A binder for this site faced a mixed chemical problem: a surface of β-strands and short loops where small apolar side chains lay among polar amides and charges of both signs. It had to cover the greasy patches without leaving nearby polar groups short of partners. The target was a quercetin dioxygenase-like cupin family protein from Inhella, possibly a single domain of it, and the binder was an antibody Fv. All structures and outcomes here were computed, not measured, with each effect resting on a model's assessment of the predicted interface.

Target sequence: MITNANQSSWALQTRQVVNHRVHQAQTLAVQSGRLWLTGAGRLDAPAQDFVLERGQTLRLEPGQSVLIEALQPSDFLLAESL

Starting design: VH: EVQLQQSGPELVKPGASVKMSCKASGYTFTDEFMHWVKQKPGQGLEWIGYIFPLADNAKYNEKFKGKATLTSDKSSSTAYMELSSLTSEDSAVYYCARENPLDYWGQGTLVTVSA VL: DIVMTQSPATLSVTPGDRVSLSCRASQSVLDKVHWYRQKSHESPRLLIKYASTRVSGIPSRFSGSGSGSDFTLSINSVEPEDVGVYYCQNDRGIQLTFGSGTKLEIK

Here is the predicted structure of the unmutated complex.
Amino acid sequence: MITNANQSSWALQTRQVVNHRVHQAQTLAVQSGRLWLTGAGRLDAPAQDFVLERGQTLRLEPGQSVLIEALQPSDFLLAESL
Amino acid sequence: EVQLQQSGPELVKPGASVKMSCKASGYTFTDEFMHWVKQKPGQGLEWIGYIFPLADNAKYNEKFKGKATLTSDKSSSTAYMELSSLTSEDSAVYYCARENPLDYWGQGTLVTVSA
Amino acid sequence: DIVMTQSPATLSVTPGDRVSLSCRASQSVLDKVHWYRQKSHESPRLLIKYASTRVSGIPSRFSGSGSGSDFTLSINSVEPEDVGVYYCQNDRGIQLTFGSGTKLEIK
């Protein structure tokens, strides 16, 4: 993980998993590879999963916890959302 | 409807710099990667790099590090590429293209470097 | 860098012919291969993504196949509007690389 003021860069190998807690609105942006994201469910909503390819993005909201698994060697950004 | 409108042709002298633009419309500019591609006359396509405007994050083909600089202006939904220290090898059409994969392309900017 | 080798360099055909264009990667790119057509004086147009997925609006005569390092674009009945240069491109990693192209001509 490489970090600067408003973004972090990540590199995962196949089958590596990260548990990420979202503290402020962020956009996850896939720079290469393929990611499988699984969010924790809430009492009033079931957990969701997403498969993101290169070039795809996903908005993450404060208070979410997501599992991020690399299905291939992957690079991605977590950047503050506007 | 997604559109990428590029700036017009440039005739420049060796050693100079040129900055070209790619104005995006029809989608959320900050949420998509913007790529730049070079094509010399009668030749194939060569990837230069990309910028992700939300994070102002750029990545380059090693061959173009020091040659190309990618920037963007989020408020005008415009990506820019500056080419420095121009030589005749830089004479080409330069495309911007949105990634998904490269599904929408600008019309190209012709750069001619002449003595 | 991953080198994408396209063959043949030029393909001259008669309308209605079935054709196959080859693209070989110097190392495995999984399914991360995309195909473009560039007509004369136009920007490239995306035809096939992820080796085999036809983009919306692309005629069904176009199909793609392959995985790993060996990929094929097929046109099952060539039409005059199909003339142009066809490029394969990989985006396995951060770098994108294009093949040298196959020029499709009508006799």
């Amino acid at each position: 993980m490489i970090t600067n003021a408003n973004q972090s860069s990540w590199a995962l190998q196949t089958r590596q998993v990260v548990n990420h807690r979202v503290h402020q609105a962020q956009t996850l942006a896939v720079q290469s590879g393929r990611l499988w994201l699984t969010g924790a469910g809430r009492l009033d909503a079931p957990a969701q999963d997403f498969v993101l390819e290169r070039g795809q993005t996903l908005r993450l909201e404060p208070g979410q916890s997501v599992l991020i698994e690399a299905l291939q060697p992957s690079d991605f950004l977590l950047a503050e959302s506007l | 409807e997604v559109q990428l409108q590029q700036s017009g042709p440039e005739l420049v002298k060796p050693g100079a710099s040129v900055k070209m633009s790619c104005k995006a419309s029809g989608y959320t500019f900050t949420d998509e990667f913007m790529h730049w591609v070079k094509q010399k006359p009668g030749q194939g396509l060569e990837w230069i790099g990309y910028i992700f405007p939300l994070a102002d994050n750029a990545k380059y083909n090693e061959k173009f590090k020091g040659k190309a600089t990618l920037t963007s202006d989020k408020s005008s939904s415009t990506a820019y590429m500056e080419l420095s220290s121009l030589t005749s090898e830089d004479s080409a059409v330069y495309y911007c293209a949105r990634e998904n994969p490269l599904d929408y392309w600008g019309q190209g900017t012709l750069v001619t470097v002449s003595a | 860098d991953i080198v994408m080798t396209q063959s043949p360099a030029t393909l001259s055909v008669t309308p209605g012919d079935r054709v196959s264009l080859s693209c070989r990667a110097s190392q495995s790119v999984l399914d991360k291969v995309h195909w473009y057509r560039q007509k004369s004086h136009e920007s490239p147009r995306l035809l096939i993504k992820y080796a085999s997925t036809r983009v919306s609006g692309i005629p069904s005569r176009f199909s793609g196949s392959g995985s790993g390092s060996d990929f094929t674009l097929s046109i099952n009945s060539v039409e005059p509007e199909d003339v142009g240069v066809y490029y394969c491109q990989n985006d396995r990693g951060i770098q994108l690389t294009f093949g040298s192209g196959t020029k499709l001509e009508i006799k």

Numbering runs sequentially along each chain, without an antibody numbering scheme. Binder residues are labelled heavy or light, and all others belong to the target. Each variant was built on and compared with the running best, initially the starting design.

## Variant 1: light 32

Light K32Y replaced a CDR-L1 lysine that formed a salt bridge with Glu53 and a hydrogen bond to the Gly33 backbone, while lying near the like-charged Arg34. Predicted binding was weaker. The tyrosine packed against Arg34 and Gln72 and hydrogen-bonded to both, but this apparently did not repay the loss of the lysine's partners.

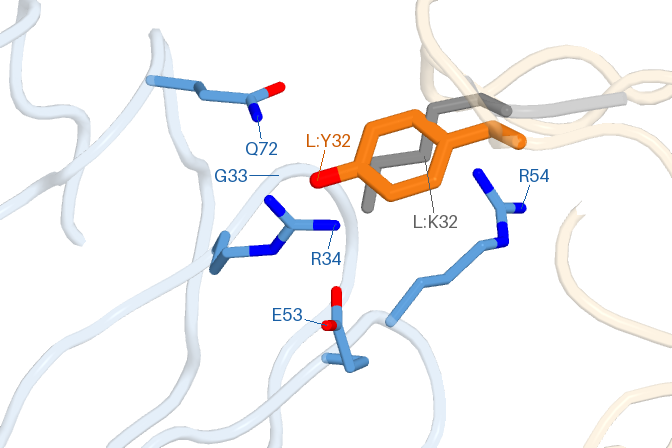
Light K32Y near Gly33, Arg34, Glu53 and Gln72, with the old side chain gray, the new one orange and target residues blue. Throughout, dashed lines are the polar contacts of just the one model drawn; the text counts only contacts that most of the models share.

## Variant 2: light 94

In CDR-L3, light I94P removed an isoleucine that rested on Gln31 and Asp75 and made a backbone hydrogen bond to Arg54. The variant ranked worse. Proline only grazed Arg54, and although light Leu96 gained packing there, light Leu30 left Gln72. The compact, rigid ring probably could not cover the surface that isoleucine had reached.

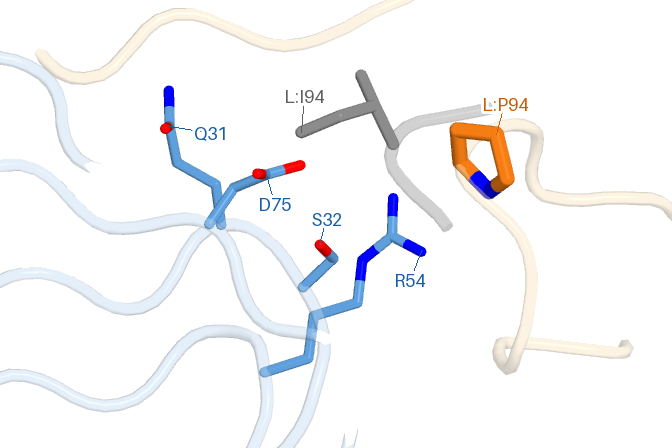
Light I94P beside Gln31, Ser32, Arg54 and Asp75.

## Variant 3: heavy 32 and 54, light 96

Heavy E32R and light L96N changed residues that brushed Gly55 and Arg54, respectively, while heavy L54G removed a CDR-H2 leucine packed against Thr27, Ala79 and Leu82. Predicted binding fell sharply, and the model found no reliable pose. Stripping the leucine from its apolar patch was a plausible cause, though it was not tested alone.

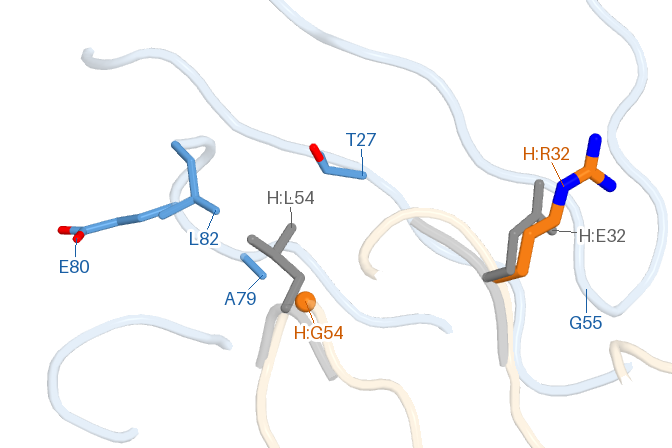
Heavy L54G and E32R laid onto the earlier pose, near Thr27, Gly55, Ala79 and Leu82.

## Variant 4: heavy 31, 32 and 99, light 94

Heavy D31E and E32Q altered CDR-H1 residues that barely reached Thr57 and Gly55. Heavy E99D shortened a CDR-H3 glutamate that paired with Arg54 and packed on it and Gly55, and light I94Y replaced the isoleucine lying on Gln31 and Asp75. This combination ranked better and became the running best.

Heavy Glu31 formed a salt bridge with Arg59, a hydrogen bond to Thr27 and a backbone hydrogen bond to Thr57. Heavy Asp99 kept the Arg54 bridge, while heavy Gln32 had no steady contact. Light Tyr94 packed on Ser32 and hydrogen-bonded to Asp75. The longer acid and the phenol may have outweighed the lost hydrogen bonds, including those from heavy Tyr50 to Gln31 and light Gly93 to Arg54, but no single substitution could be credited.

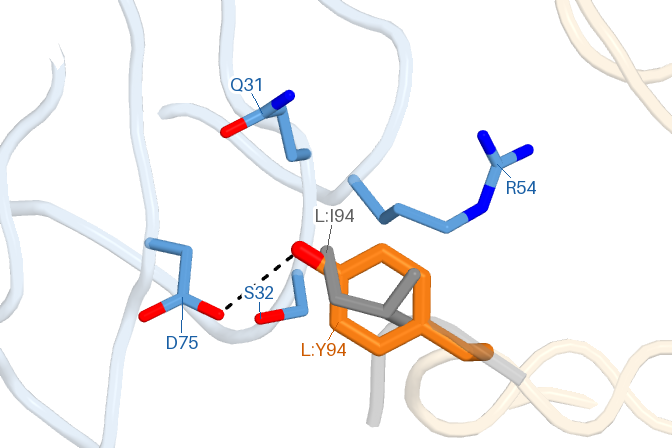
Light I94Y among Gln31, Ser32, Arg54 and Asp75.

## Variant 5: heavy 31, 54 and 57, light 30

Heavy E31Y replaced the new partner of Arg59, and heavy L54V shortened the leucine spanning Thr27 and Ala79 through Leu82. Heavy N57L removed an amide that hydrogen-bonded to Gln31 and lay on Leu77, while light L30I changed a marginal contact with Gln72. The result ranked far worse, with no dependable docking. Losing a charge pair and a hydrogen-bonding amide together may have been too costly.

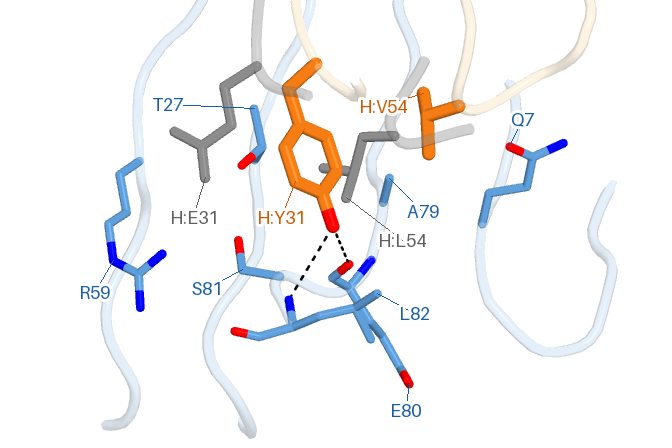
Heavy E31Y and L54V near Thr27, Arg59, Ala79 and Leu82.

## Variant 6: heavy 30, 31 and 54, light 30

Heavy T30Y enlarged a residue touching Leu82, and heavy E31V removed the acid facing Arg59. Heavy L54T changed the leucine on the Ala79 patch, and light L30S the one grazing Gln72. Predicted binding was much weaker. Heavy Tyr30 still touched Leu82, but heavy Val31 kept only the backbone bond to Thr57, heavy Thr54 reached only Ala79, and light Ser30 had no steady partner. The lost salt bridge and shrunken packing probably both contributed.

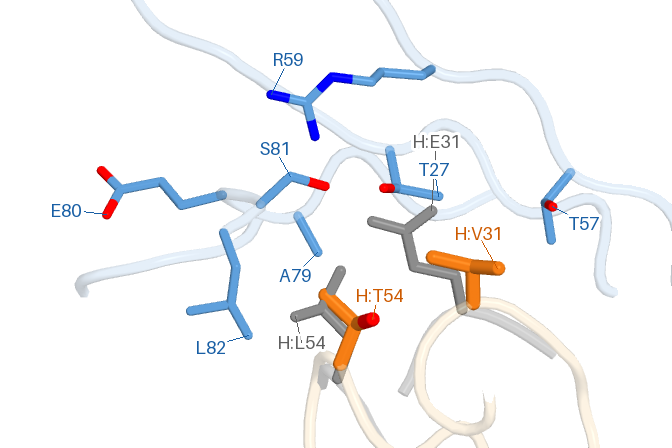
Heavy L54T and E31V beside Thr27, Thr57, Arg59, Ala79 and Leu82.

## Variant 7: heavy 57

Heavy N57D put a charge on the CDR-H2 residue that hydrogen-bonded to Gln31 and packed on Leu77. The ranking was essentially unchanged, so the running best stayed. Aspartate kept both contacts, likely because it resembles asparagine in shape and can also accept a hydrogen bond.

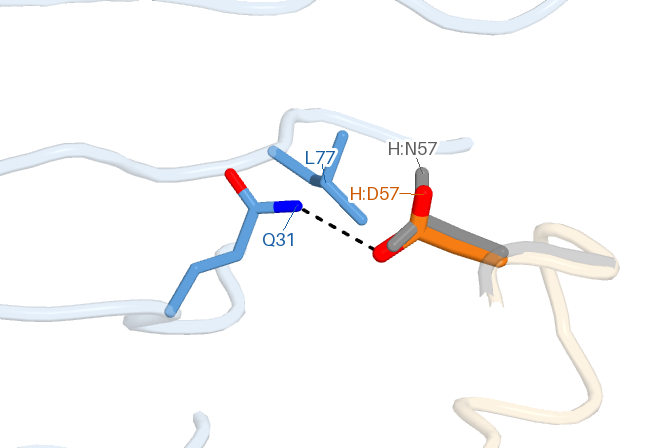
Heavy N57D against Gln31 and Leu77.

## Variant 8: heavy 54 and 57, light 30 and 91

Heavy L54M and N57T changed the residues covering the Ala79 patch and bonding to Gln31. Light L30R placed a positive charge at the slight Gln72 contact, and light D91A removed a CDR-L3 salt bridge with Arg54. The variant ranked much worse and yielded no trustworthy pose. Depriving Arg54 of one of its two acids was one possible explanation.

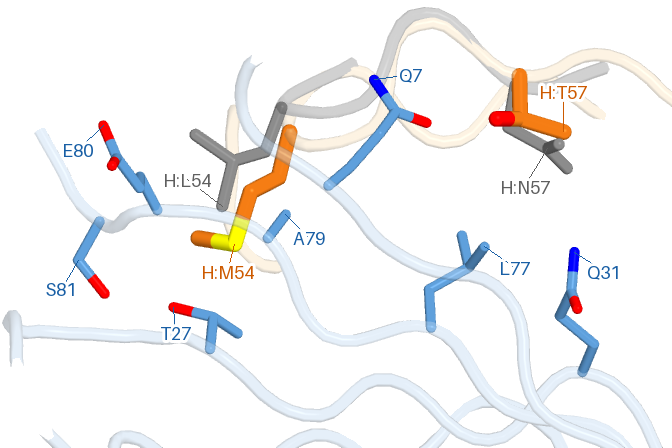
Heavy L54M and N57T overlaid on the earlier pose, near Thr27, Gln31, Leu77 and Ala79.

## Variant 9: heavy 50, 52, 55 and 57

All these substitutions lay in CDR-H2. Heavy Y50Q changed a tyrosine skimming Gln31 and Arg54, and heavy F52W enlarged a ring resting on Ala29, Thr57 and Leu77. Heavy A55E altered a residue whose backbone bonded to Gln7, and heavy N57W replaced the partner of Gln31. Predicted binding dropped steeply, and the complex could not be placed with confidence. Two tryptophans may have overcrowded a loop already lying close against the strands.

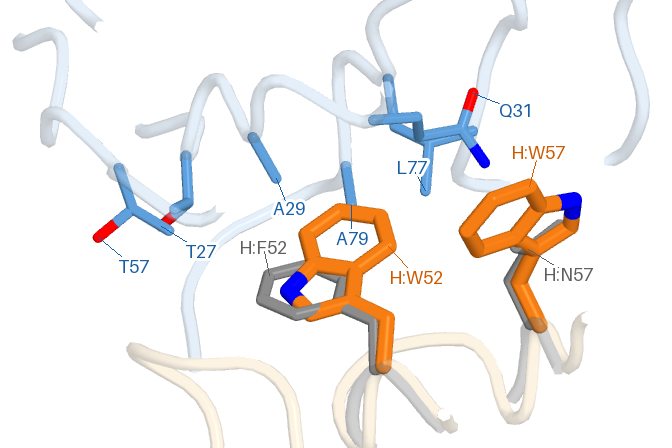
Heavy F52W and N57W laid onto the earlier pose, beside Ala29, Gln31, Thr57 and Leu77.

## Variant 10: heavy 57 and 101, light 92

Heavy N57D returned at the Gln31 and Leu77 contact, now with heavy P101N and light R92Q, both at positions lacking steady target contacts. Predicted binding was stronger, and all three were carried forward. Heavy Asp57 kept its contacts, heavy Asn101 made none that lasted, light Gln92 brushed Gln72, and heavy Asp99 gained packing on Gly55. Since heavy N57D alone had been neutral, the gain probably required at least one of the others, perhaps through loop shape or reduced positive charge near the target's arginines.

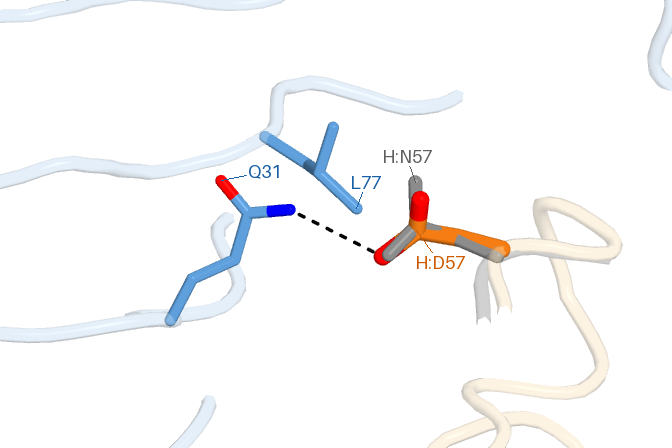
Heavy N57D with Gln31 and Leu77.

## Variant 11: heavy 31, 55 and 99, light 50

Heavy E31S and D99Q removed the acids paired with Arg59 and Arg54. Heavy A55H enlarged the residue backbone-bonded to Gln7, and light Y50K replaced a CDR-L2 ring packed on Glu53. This set ranked far worse, leaving the pose uncertain. Giving up two salt bridges at once was the likeliest reason.

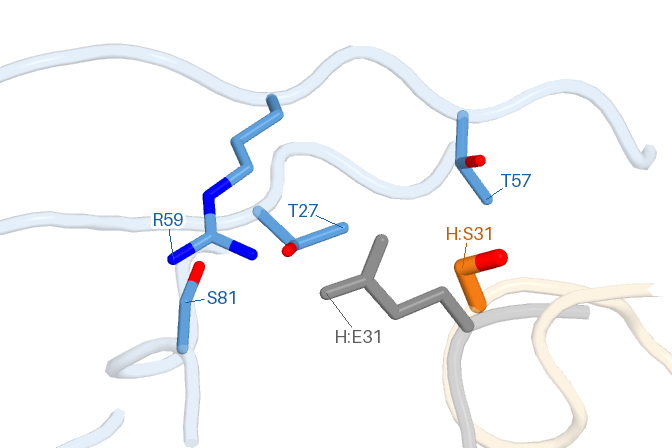
Heavy E31S superimposed on the earlier pose, near Thr27, Thr57 and Arg59.

## Variant 12: heavy 59, light 32, 91 and 93

Heavy K59L changed a faint contact with Gln31, and light G93A one with Ser32 and Arg54. Light K32Q replaced the lysine then hydrogen-bonded to Gly33 and Gln72, while light D91Y exchanged an acid at Arg54 for a ring. A large fall in predicted binding followed, without a credible pose. The light chain's polar network had probably been disrupted, though the individual effects could not be separated.

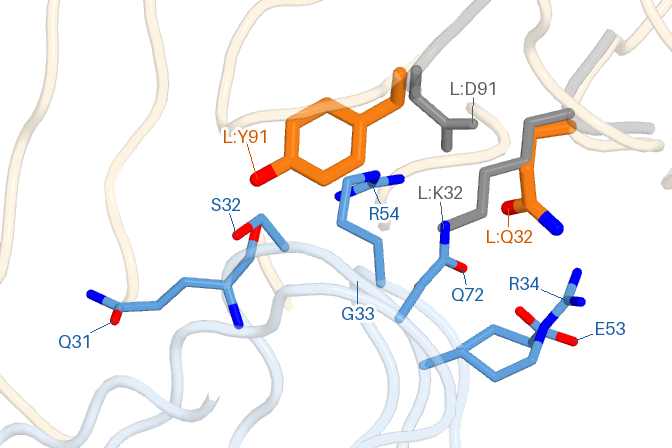
Light K32Q and D91Y laid onto the earlier pose, around Gly33, Glu53, Arg54 and Gln72.

## Variant 13: heavy 54, light 92 and 93

Heavy L54Y put an aromatic ring in place of the leucine on Thr27, Ala79, Ser81 and Leu82. Light Q92A trimmed a residue grazing Gln72, and light G93Y added bulk beside Ser32 and Arg54. The design ranked much worse, and no reliable arrangement emerged. Either tyrosine might have been too large for its position.

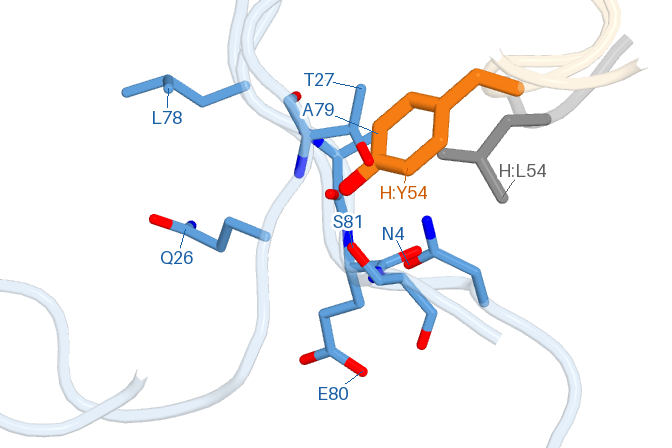
Heavy L54Y overlaid on the earlier pose, near Thr27, Ala79 and Ser81.

## Variant 14: heavy 54, light 30 and 50

Heavy L54K replaced the same leucine, light L30D changed the slight contact with Gln72, and light Y50G removed the ring on Glu53. Predicted binding weakened. Heavy Lys54 hydrogen-bonded to Thr27 and packed on it, Ala79 and Ser81, suggesting that its long aliphatic stem partly stood in for leucine. Light Asp30 still barely met Gln72. However, heavy positions 30 and 54 both lost Leu82, and light Gly50 lost Glu53, which may explain the decline.

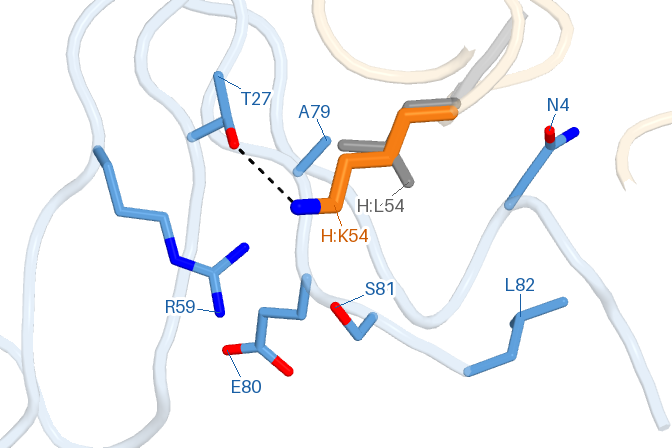
Heavy L54K beside Thr27, Ala79, Ser81 and Leu82.

## Variant 15: heavy 99

Heavy D99K reversed the charge of the aspartate that paired with Arg54 and packed on Gly55. On its own, this made predicted binding far weaker. The lysine found no steady contact, and packing shifted elsewhere, with heavy Phe33 leaving Gln31 and heavy Leu54 leaving Thr27. Repulsion in place of a salt bridge probably unsettled the wider interface.

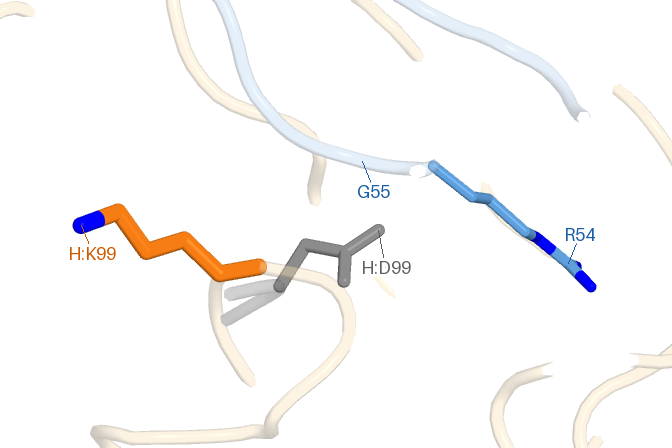
Heavy D99K near Arg54 and Gly55.

## Variant 16: heavy 57, 58 and 99

Heavy D57N restored the amide at Gln31 and Leu77, heavy A58T changed a residue with no steady contact, and heavy D99L made the partner of Arg54 apolar. The variant ranked far worse. Heavy Asn57 kept both contacts, heavy Thr58 gained none, and heavy Leu99 merely brushed Gly55. Together with the lysine result, this suggested that the position needed an acid, and that simply avoiding positive charge was not enough.

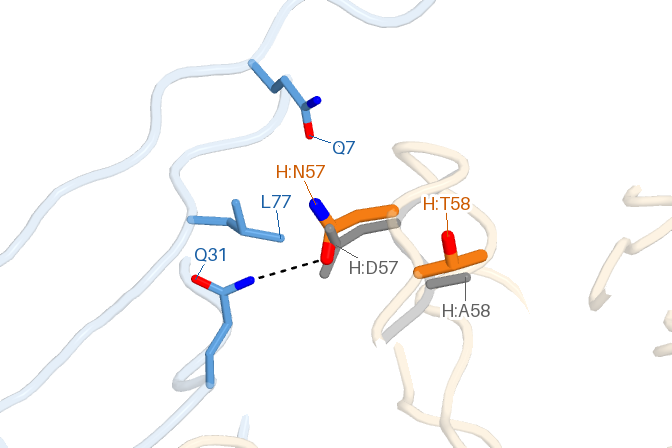
Heavy D57N and A58T near Gln7, Gln31 and Leu77.

## Variant 17: heavy 100

Heavy N100P replaced a CDR-H3 asparagine in slight contact with Gly55 and Gln56. It ranked better and became the running best. Proline only grazed Gly55, while light Tyr94 gained packing on Gln31. These contacts explained little, but proline may have stiffened the loop next to heavy Asp99.

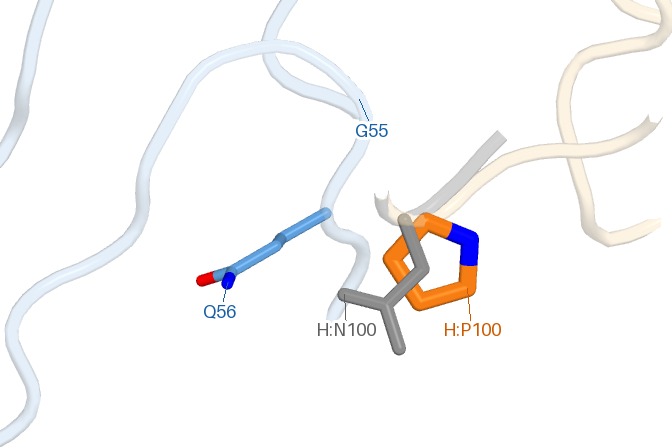
Heavy N100P beside Gly55 and Gln56.

## Variant 18: heavy 31 and 55, light 50 and 91

Heavy E31D shortened the acid touching Thr27, Thr57 and Arg59, and heavy A55V enlarged the residue backbone-bonded to Gln7. Light Y50W expanded the ring on Glu53, and light D91Q neutralized a partner of Arg54. Predicted binding was much weaker. Heavy Asp31 kept Thr57 and Arg59 but lost Thr27, heavy Val55 traded the backbone bond for packing, and light Trp50 stayed on Glu53. Light Gln91 scarcely reached Arg54, and light Lys32 lost its bond to Gly33. These polar losses probably added up.

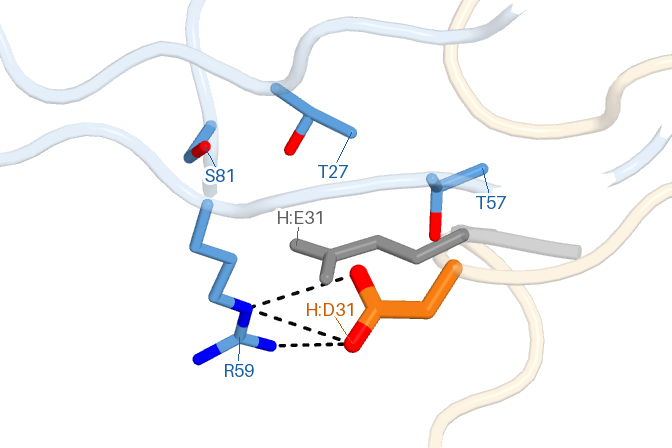
Heavy E31D near Thr27, Thr57 and Arg59.

## What the target wanted

The overall best was variant 17, which ranked far better than the start and had a confidently predicted interface. It carried heavy D31E, E32Q, N57D, E99D, N100P and P101N, with light R92Q and I94Y.

Final design: VH: EVQLQQSGPELVKPGASVKMSCKASGYTFTEQFMHWVKQKPGQGLEWIGYIFPLADDAKYNEKFKGKATLTSDKSSSTAYMELSSLTSEDSAVYYCARDPNLDYWGQGTLVTVSA VL: DIVMTQSPATLSVTPGDRVSLSCRASQSVLDKVHWYRQKSHESPRLLIKYASTRVSGIPSRFSGSGSGSDFTLSINSVEPEDVGVYYCQNDQGYQLTFGSGTKLEIK

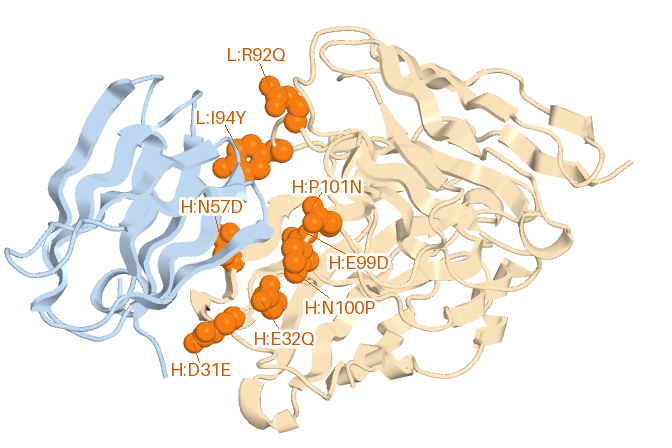
The final complex, with the target pale blue, the binder pale orange and side chains differing from the start as orange spheres.

The predictions favored acids facing the target's arginines: heavy Asp99 and light Asp91 at Arg54, and heavy Glu31 at Arg59, where it also reached Thr27. The evidence was clearest at heavy 99, where charge reversal was tested alone.

Around these charges, the favored design laid heavy Phe33 and Phe52 over Ala29 and its neighbours, and heavy Leu54 over Thr27, Ala79 and Leu82. Every variant replacing that leucine ranked worse, although each carried other substitutions. Heavy 57 accepted asparagine or aspartate at Gln31, light 32 preferred lysine to tyrosine near Gly33, and light Tyr94 offered both packing and a hydrogen bond to Asp75. Proline was favored at heavy 100, at the edge of the contact.

The predictions argued against positive or neutral partners for Arg54, proline at light 94 and, less certainly, added bulk in CDR-H2 or at light 93.